The target is the bacterial phosphohistidine phosphatase SixA.

Target sequence: MELYLVQHGEAKRKTEDPQRPLTGRGRDEVQRVAAFAARTGLKVSQVRHSGKRRAEETASILAEHLSPSEGVLAVPGLDPMDDVRPIAQALQKETAPLMLVGHLPFMDRLAGLLVTSNQDCSVVRFRMGGIVCLEGEGDDWAIRWVLTPELVA

Starting minibinder: MSAREVVRRFYEIMGEFYDDIEVEDVESEVSRYDESELEEIEEVYYRARDRDGRKAARQFLKLFRKLREARER

Modelled complex:
């Protein structure tokens, strides 16, 4: 199974806008990464996000380029400080390629848990607007690649 | 340094590396901890403050997760 973990793009600070939408730079970076991913033939069945505006906007841009057959869905349990274990357990039942759009430290902990069985073990440097691809099943996961805005034009 | 100030400093350091970490009210956050927990928070802060900032932030996140889980029985 292929799993794509995404930290939302750069967002406005709460003091600037309480809804914390993406900045112009954040939107541009996500668009460039999404366009590149689409050109490589990346396929996902669904894009899930936390429901926070910055994650929703990031997910929408990605879905516009990747055309997930099951669309975009807000789901509970992807907030920055949520427990990663329920999501990791739910992944046991997934067989189709899936994209999750959310936040740190959640994504960092989830990747650590899947790869090393230890959510406190940081195994990858996330970048806002970037994509981390994991491949695996059960308790056997590895990072296949990382795509960041700096790597694409 | 007061417990309030130590907790504020923790969130500032964590926020430098984890954009989605914030505290709305330091006094509310401080009130979650008993005296023993505040002593542990202070100990970790002073032990970690001279470390690499990213490693210090991870130490702080680990501590707060541990304390939160202990409270949710």
């Amino acid at each position: 199974m292929e799993l794509y973990l995404v930290q939302h793009g750069e967002a406005k600070r709460k003091t600037e806008d309480p809804q914390r939408p993406l900045t112009g730079r954040g939107r541009d970076e996500v668009q460039r990464v999404a366009a590149f991913a689409a050109r490589t033939g990346l396929k996902v069945s669904q894009v899930r996000h936390s429901g926070k505006r910055r994650a929703e906007e990031t997910a929408s841009i990605l879905a516009e380029h990747l055309s997930p057959s099951e669309g975009v869905l807000a789901v509970p349990g992807l907030d920055p400080m949520d427990d990663v274990r329920p999501i990791a357990q739910a992944l046991q039942k997934e067989t189709a390629p899936l994209m999750l759009v959310g936040h740190l430290p959640f994504m960092d902990r989830l990747a650590g848990l899947l790869v090393t069985s230890n959510q406190d073990c940081s195994v990858v440097r996330f970048r806002m607007g970037g994509i981390v691809c994991l491949e695996g099943e059960g308790d056997d996961w590895a990072i296949r690649w990382v795509l960041t805005p700096e790597l694409v034009a | 340094m007061s417990a309030r100030e130590v907790v504020r400093r923790f969130y500032e350091i964590m926020g430098e590396f984890y954009d989605d970490i914030e505290v709305e009210d330091v006094e509310s956050e401080v009130s979650r901890y008993d005296e023993s927990e505040l002593e542990e928070i202070e100990e970790v802060y002073y032990r970690a403050r001279d470390r690499d900032g990213r490693k210090a932030a991870r130490q702080f996140l680990k501590l707060f997760r541990k304390l939160r889980e202990a409270r949710e029985r």

All structures and binding outcomes here are computational predictions, and none has been measured.

## Mutant 1

D19N/E22W/R54H removes the binder's salt bridges from loop residues Asp19 and Glu22 to target Arg20 and Lys14, respectively. It also replaces binder Arg54, which rests against target Arg125. True or false: this mutant and the starting design are predicted to bind about equally?

Result: False; the mutant fares far worse and cannot be placed reliably. The lost bridges may outweigh any relief of repulsion between the arginines. The starting design remains the current lead.

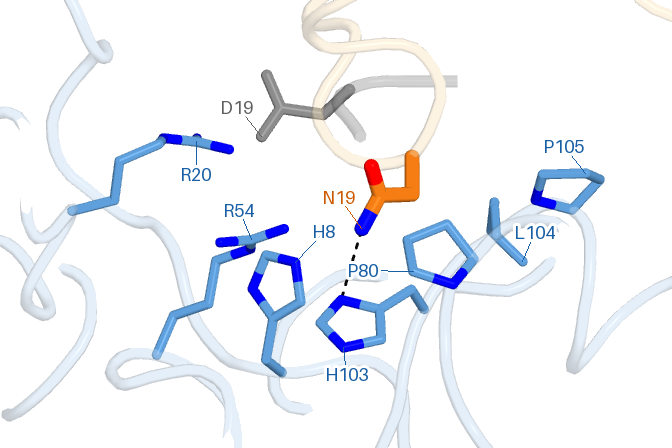
D19N, with the old side chain gray, the new one orange and target residues, including Arg20, blue. In every panel, a dashed line is a polar contact in that particular model; the text follows the consensus of the predictions, so the two can differ.

## Mutant 2

A3R changes binder Ala3, in helix 1, which has no lasting contact with SixA. Would you keep it or drop it?

Result: Keep it; predicted binding improves, making this the current lead. Arg3 also stays off the target. Elsewhere, binder Glu72 gains a salt bridge to target Arg85 near Asp83, while binder Leu61 leaves target Met81. The contacts do not explain how position 3 would cause this.

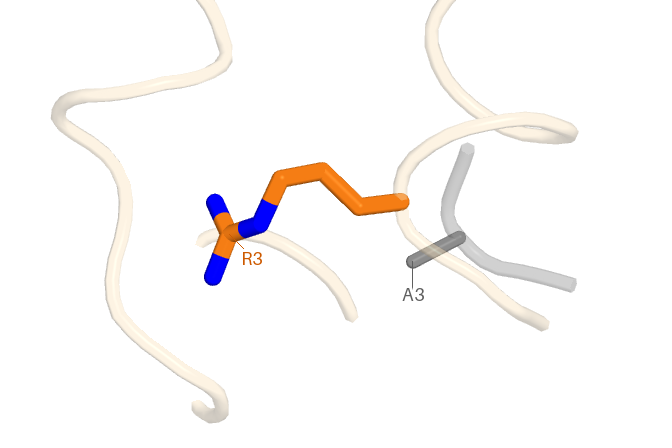
A3R, with no target residue near enough to draw.

## Mutant 3

E69R reverses the charge of binder Glu69, in helix 4, which forms a salt bridge with target Arg85. Does it make a weaker binder?

Result: Yes, it is predicted to be weaker and is dropped. Arg69 still sits near target Arg85, so attraction has probably become repulsion.

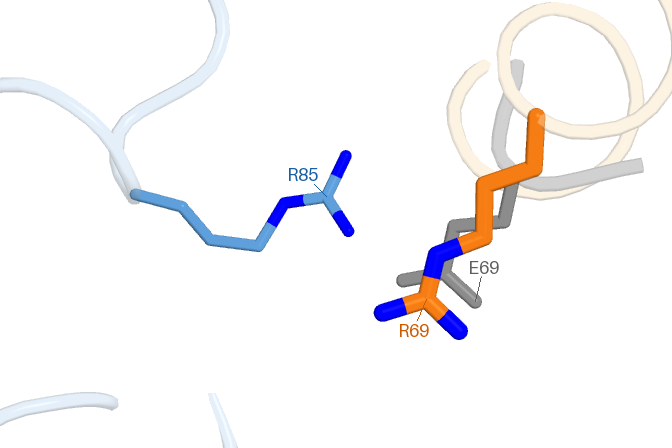
E69R beside target Arg85.

## Mutant 4

E24P replaces binder Glu24, a helix 2 residue paired with target Lys14. Would ordering it give you a better binder?

Result: No, the prediction is a far worse binder with no dependable placement, and the current lead stays. Proline lacks both the charge and a backbone amide hydrogen, so it may disturb the helix as well as remove the salt bridge.

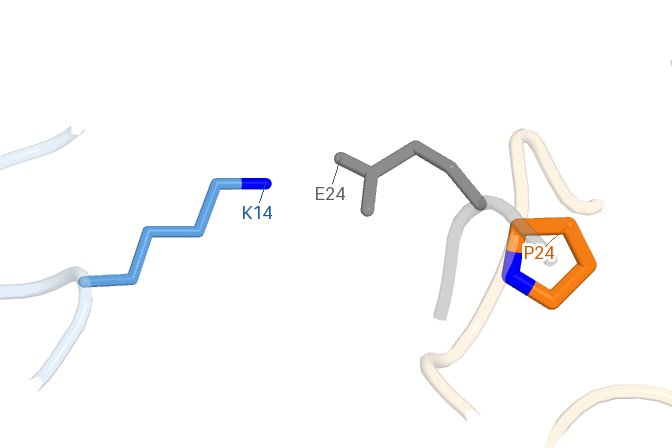
E24P overlaid on the earlier pose, with target Lys14.

## Mutant 5

D20S/K62Y/R68H alters the binder's loop and helix 4. Asp20 hydrogen-bonds to target His8 and His103, touches Pro80, and forms salt bridges with target Arg20 and Arg54. Binder Lys62 meets target Asp120, while binder Arg68 bonds to the target's Met81 backbone and touches its Asp83. Would these substitutions help or hurt?

Result: They hurt predicted binding badly, leave no credible pose and are dropped. Short, neutral serine probably cannot sustain the Asp20 network, though the other substitutions may contribute.

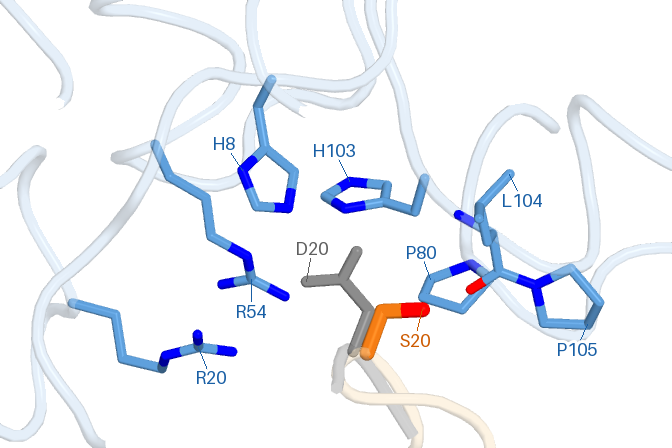
D20S overlaid on the earlier pose, with target His8, Arg20, Arg54 and His103.

## Mutant 6

D19M/D20T/F64T removes binder Asp19's salt bridges to target Arg13 and Arg20, Asp20's charge among the target histidines and arginines, and the helix 4 ring of Phe64 against target Met81. Is this mutant predicted to bind more strongly?

Result: No, it appears far weaker, with no trustworthy pose, and is discarded. Losing the loop's negative charge is a plausible cause, but is not tested alone.

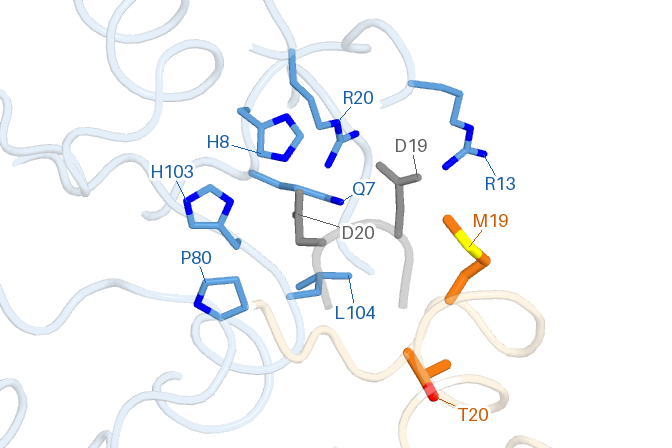
D19M and D20T overlaid on the earlier pose, with target His8, Arg13, Arg20 and His103.

## Mutant 7

G15S/R58K changes binder Gly15, off the interface in helix 1, and Arg58, which grazes target Ser122 from helix 4. True or false: the mutant and the current lead are predicted to bind about equally?

Result: False; the mutant does better and becomes the current lead. Lys58 hydrogen-bonds to target Ser122, while binder Ser15 makes no steady contact. The new bond may help, as may replacing a flexible glycine in a helix.

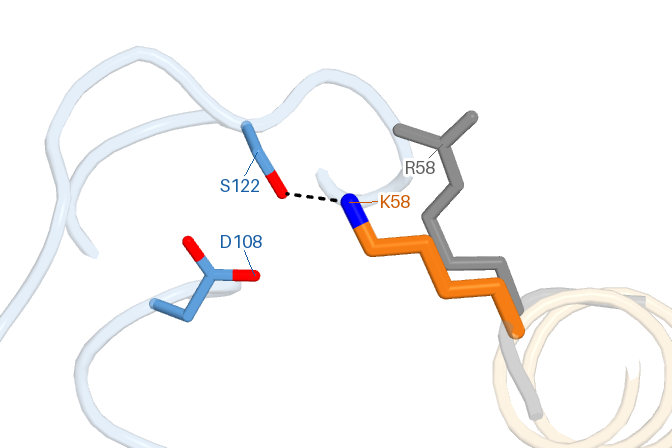
R58K with target Asp108 and Ser122.

## Mutant 8

I21V/D34N/E72D changes two binder loop residues: Ile21, against target Met81 and Pro105, and Asp34, off the interface. It also shortens binder Glu72, paired with target Arg85 near Asp83. Would you keep it or drop it?

Result: Keep it; modelled binding improves, and it becomes the current lead. Val21 touches only target Met81, binder Asp72 keeps the same partners, and Asn34 has none. These contacts offer no clear reason for the gain.

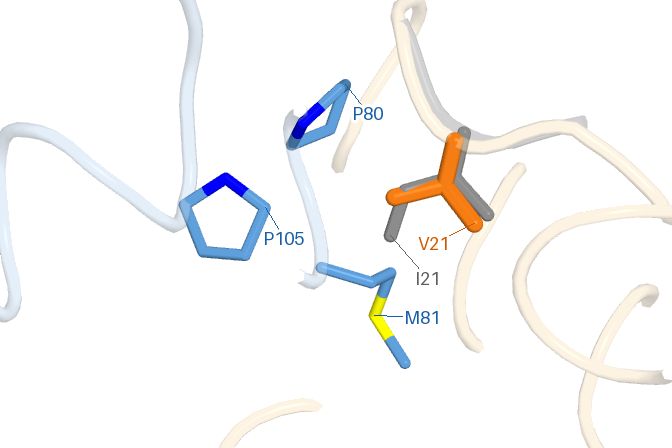
I21V with target Pro80, Met81 and Pro105.

## Mutant 9

E16A/D19P/S28R replaces binder Glu16 and Ser28, in helices 1 and 2, neither in steady contact, and Asp19, which now only brushes target Arg20. Does it weaken binding?

Result: No, binding is predicted to strengthen, and all three substitutions carry forward. Ala16 stays clear, Pro19 skims target Arg20, and binder Arg28 lightly meets target Asp79. Proline might stiffen the loop beside binder Asp20, though its contribution is not isolated.

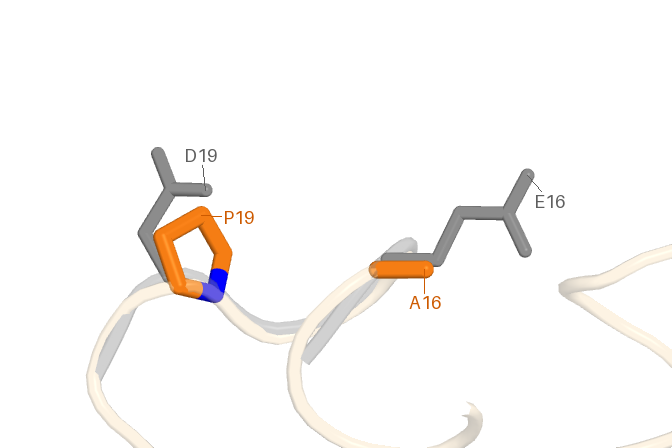
D19P and E16A, with no target residue near enough to draw.

## Mutant 10

R28W/K62E replaces binder Arg28, at the edge of target Asp79, and binder Lys62, against target Asp120. Would ordering it give you a better binder?

Result: No, a worse one is predicted, so the current lead stays. Trp28 finds no steady partner, and Glu62 puts a negative charge against target Asp120. Repulsion there is a likely contributor.

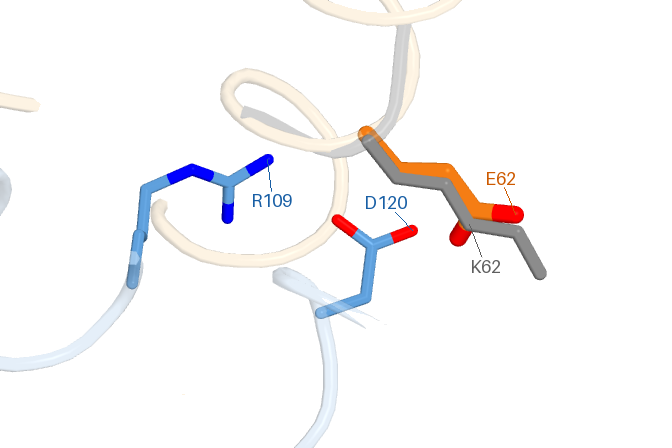
K62E with target Arg109 and Asp120.

## Mutant 11

D72W replaces binder Asp72, the helix 4 salt-bridge partner of target Arg85. Would it help or hurt?

Result: It hurts computed binding and is dropped. Trp72 lies against target Arg85 and Pro86, but that packing apparently cannot make up for the lost charge pair.

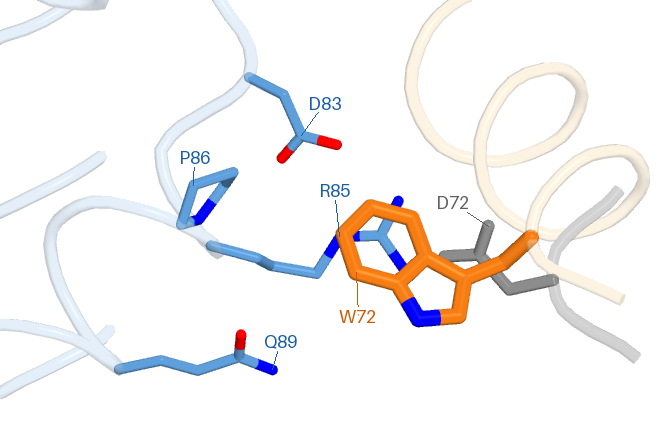
D72W with target Asp83, Arg85, Pro86 and Gln89.

## Mutant 12

D20E/D72S lengthens binder Asp20, held among the target histidines and arginines, and removes binder Asp72's charge beside target Arg85. Is this mutant predicted to bind more strongly?

Result: No, it appears far weaker and is discarded. Glu20 hydrogen-bonds to target Gln7, His8 and the Leu104 backbone, but loses its salt bridges and the hydrogen bond to target His103. Binder Ser72 offers target Arg85 only a hydrogen bond. Length may matter as well as charge at position 20, although D72S could share the blame.

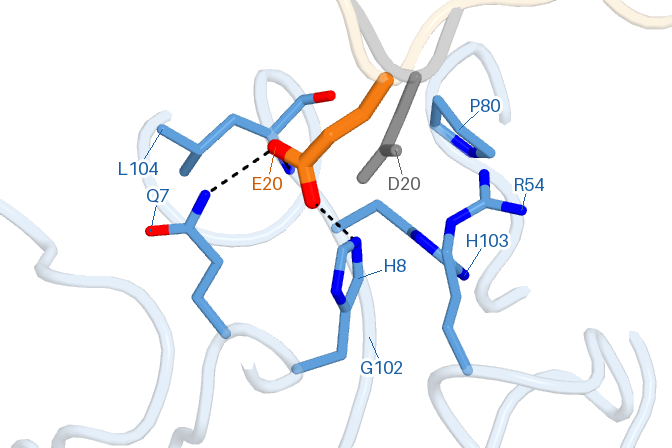
D20E with target Gln7, His8, Arg54, His103 and Leu104.

## Mutant 13

K58P/L61M/K62E alters the binder's helix 4. Lys58 bonds to target Ser122, Leu61 rests on target Pro105 and Arg109 with a backbone hydrogen bond to the latter, and Lys62 meets target Asp120. True or false: predicted binding stays about the same?

Result: False; it worsens, and the current lead stays. Met61 keeps leucine's contacts and adds target Met81, but binder Pro58 loses the serine bond and Glu62 faces target Asp120. Helix strain from proline and repulsion between the acids are both plausible.

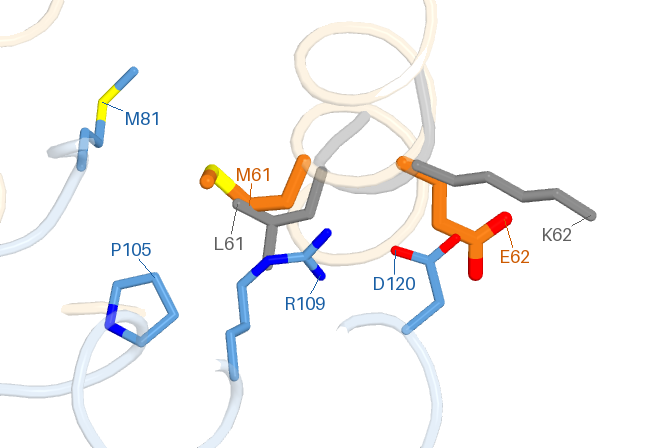
L61M and K62E with target Met81, Pro105, Arg109 and Asp120.

## Mutant 14

Y18D/L61Y replaces binder Tyr18, a loop residue covering target Leu104 and Pro105, and binder Leu61, against target Pro105 and Arg109. Would you keep it or drop it?

Result: Drop it; predicted binding suffers. Asp18 bonds to target Gln7 and binder Tyr61 reaches target Met81, but the binder shifts, and its Asp20 loses target Pro80 and His103. Reshaping the hydrophobic contacts may pull the loop out of position.

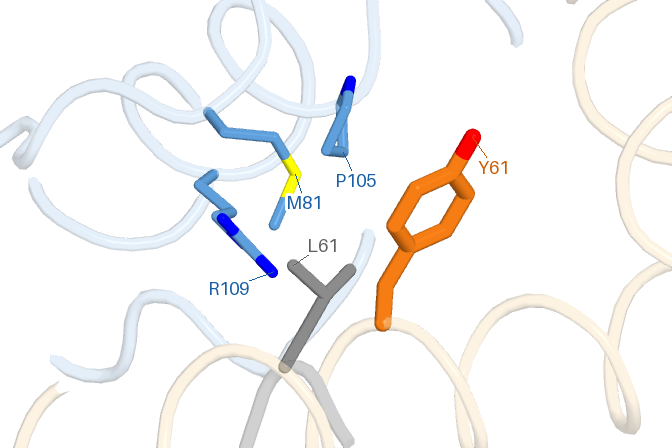
L61Y with target Met81, Pro105 and Arg109.

## Mutant 15

R54W/K62Y/R68K changes three basic residues in binder helix 4: Arg54 near target Arg125, Lys62 against target Asp120, and Arg68, which bonds to the target's Met81 backbone and touches its Asp83. Does it make a weaker binder?

Result: Yes, it is predicted to be far weaker and is dropped. Trp54 has no steady partner, Tyr62 still meets target Asp120, and binder Lys68 only grazes arginine's former partners. Binder Leu61 also loses its backbone bond to target Arg109. The lost hydrogen bonds may explain the decline.

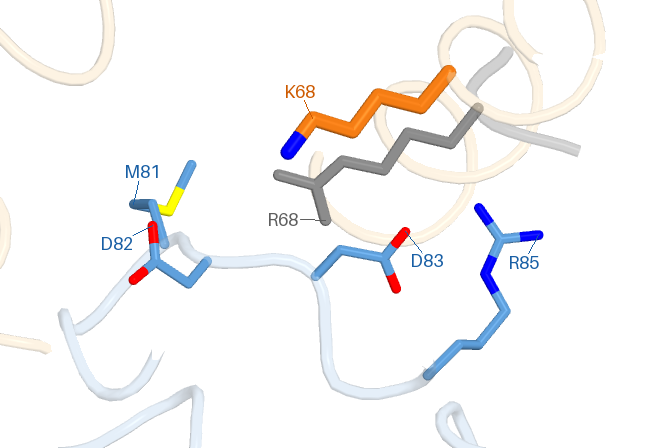
R68K with target Met81, Asp82, Asp83 and Arg85.

## Mutant 16

D25G/K58Q replaces binder Asp25, in helix 2, which touches target Met81 near Asp79, and binder Lys58, bonded to target Ser122. Would ordering it give you a better binder?

Result: No, an equivalent one is predicted, and the current lead stays. Neither new residue holds a contact. Perhaps those contacts matter little, or relief from target Asp79's like charge offsets their loss.

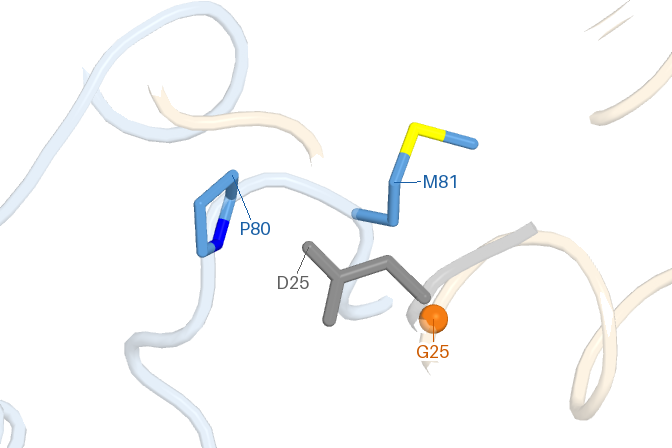
D25G with target Pro80 and Met81.

## Mutant 17

Y18Q/R65H/E69W removes binder Tyr18's ring from target Leu104 and Pro105. It also replaces binder Arg65, which pairs with target Asp120 beside Gln119 and Arg109, and binder Glu69, now only brushing target Arg85. Would it help or hurt?

Result: It hurts predicted binding greatly, yields no reliable placement and is discarded. Losing both the aromatic packing and the salt bridge is a likely reason.

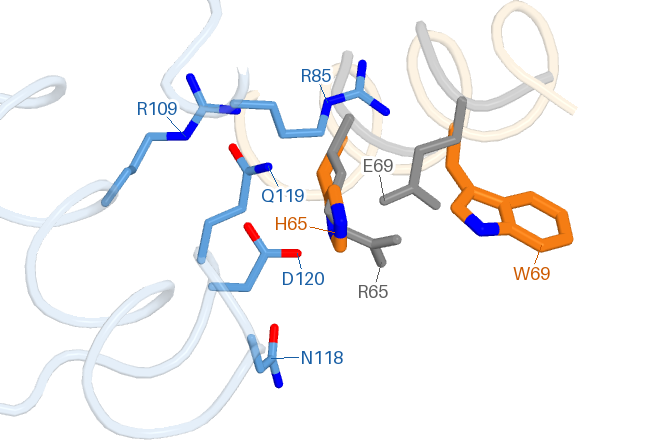
R65H and E69W with target Arg85, Arg109, Gln119 and Asp120.

## What the predictions favor

The best design is mutant 9, which carries A3R/G15S/E16A/D19P/I21V/S28R/D34N/R58K/E72D. It has a confidently modelled interface and is predicted to bind far better than the start.

Final sequence: MSRREVVRRFYEIMSAFYPDVEVEDVEREVSRYNESELEEIEEVYYRARDRDGRKAAKQFLKLFRKLREARDR

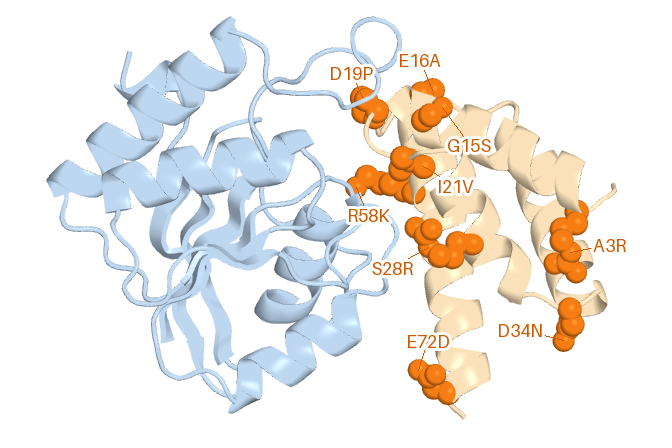
The final complex, with the target pale blue, the binder pale orange and substituted side chains as orange spheres.

The predictions favor an aspartate at binder position 20, reaching target His8, His103, Arg20 and Arg54. Every mutant replacing it fares far worse, even with glutamate, although each carries other substitutions. Nearby, they favor hydrophobic binder residues (Tyr18, Val21, Leu61 and Phe64) over the target's Met81, Leu104 and Pro105.

Along helix 4, they favor complementary charges: binder Lys62 and Arg65 by target Asp120, binder Arg68 by the target's Asp83 and Met81 backbone, and an acid at binder position 72 for target Arg85. Single substitutions argue against arginine at binder position 69, tryptophan at 72 and proline at 24. Combined substitutions suggest also avoiding an acid at 62, proline at 58 and the loss of the ring at 18.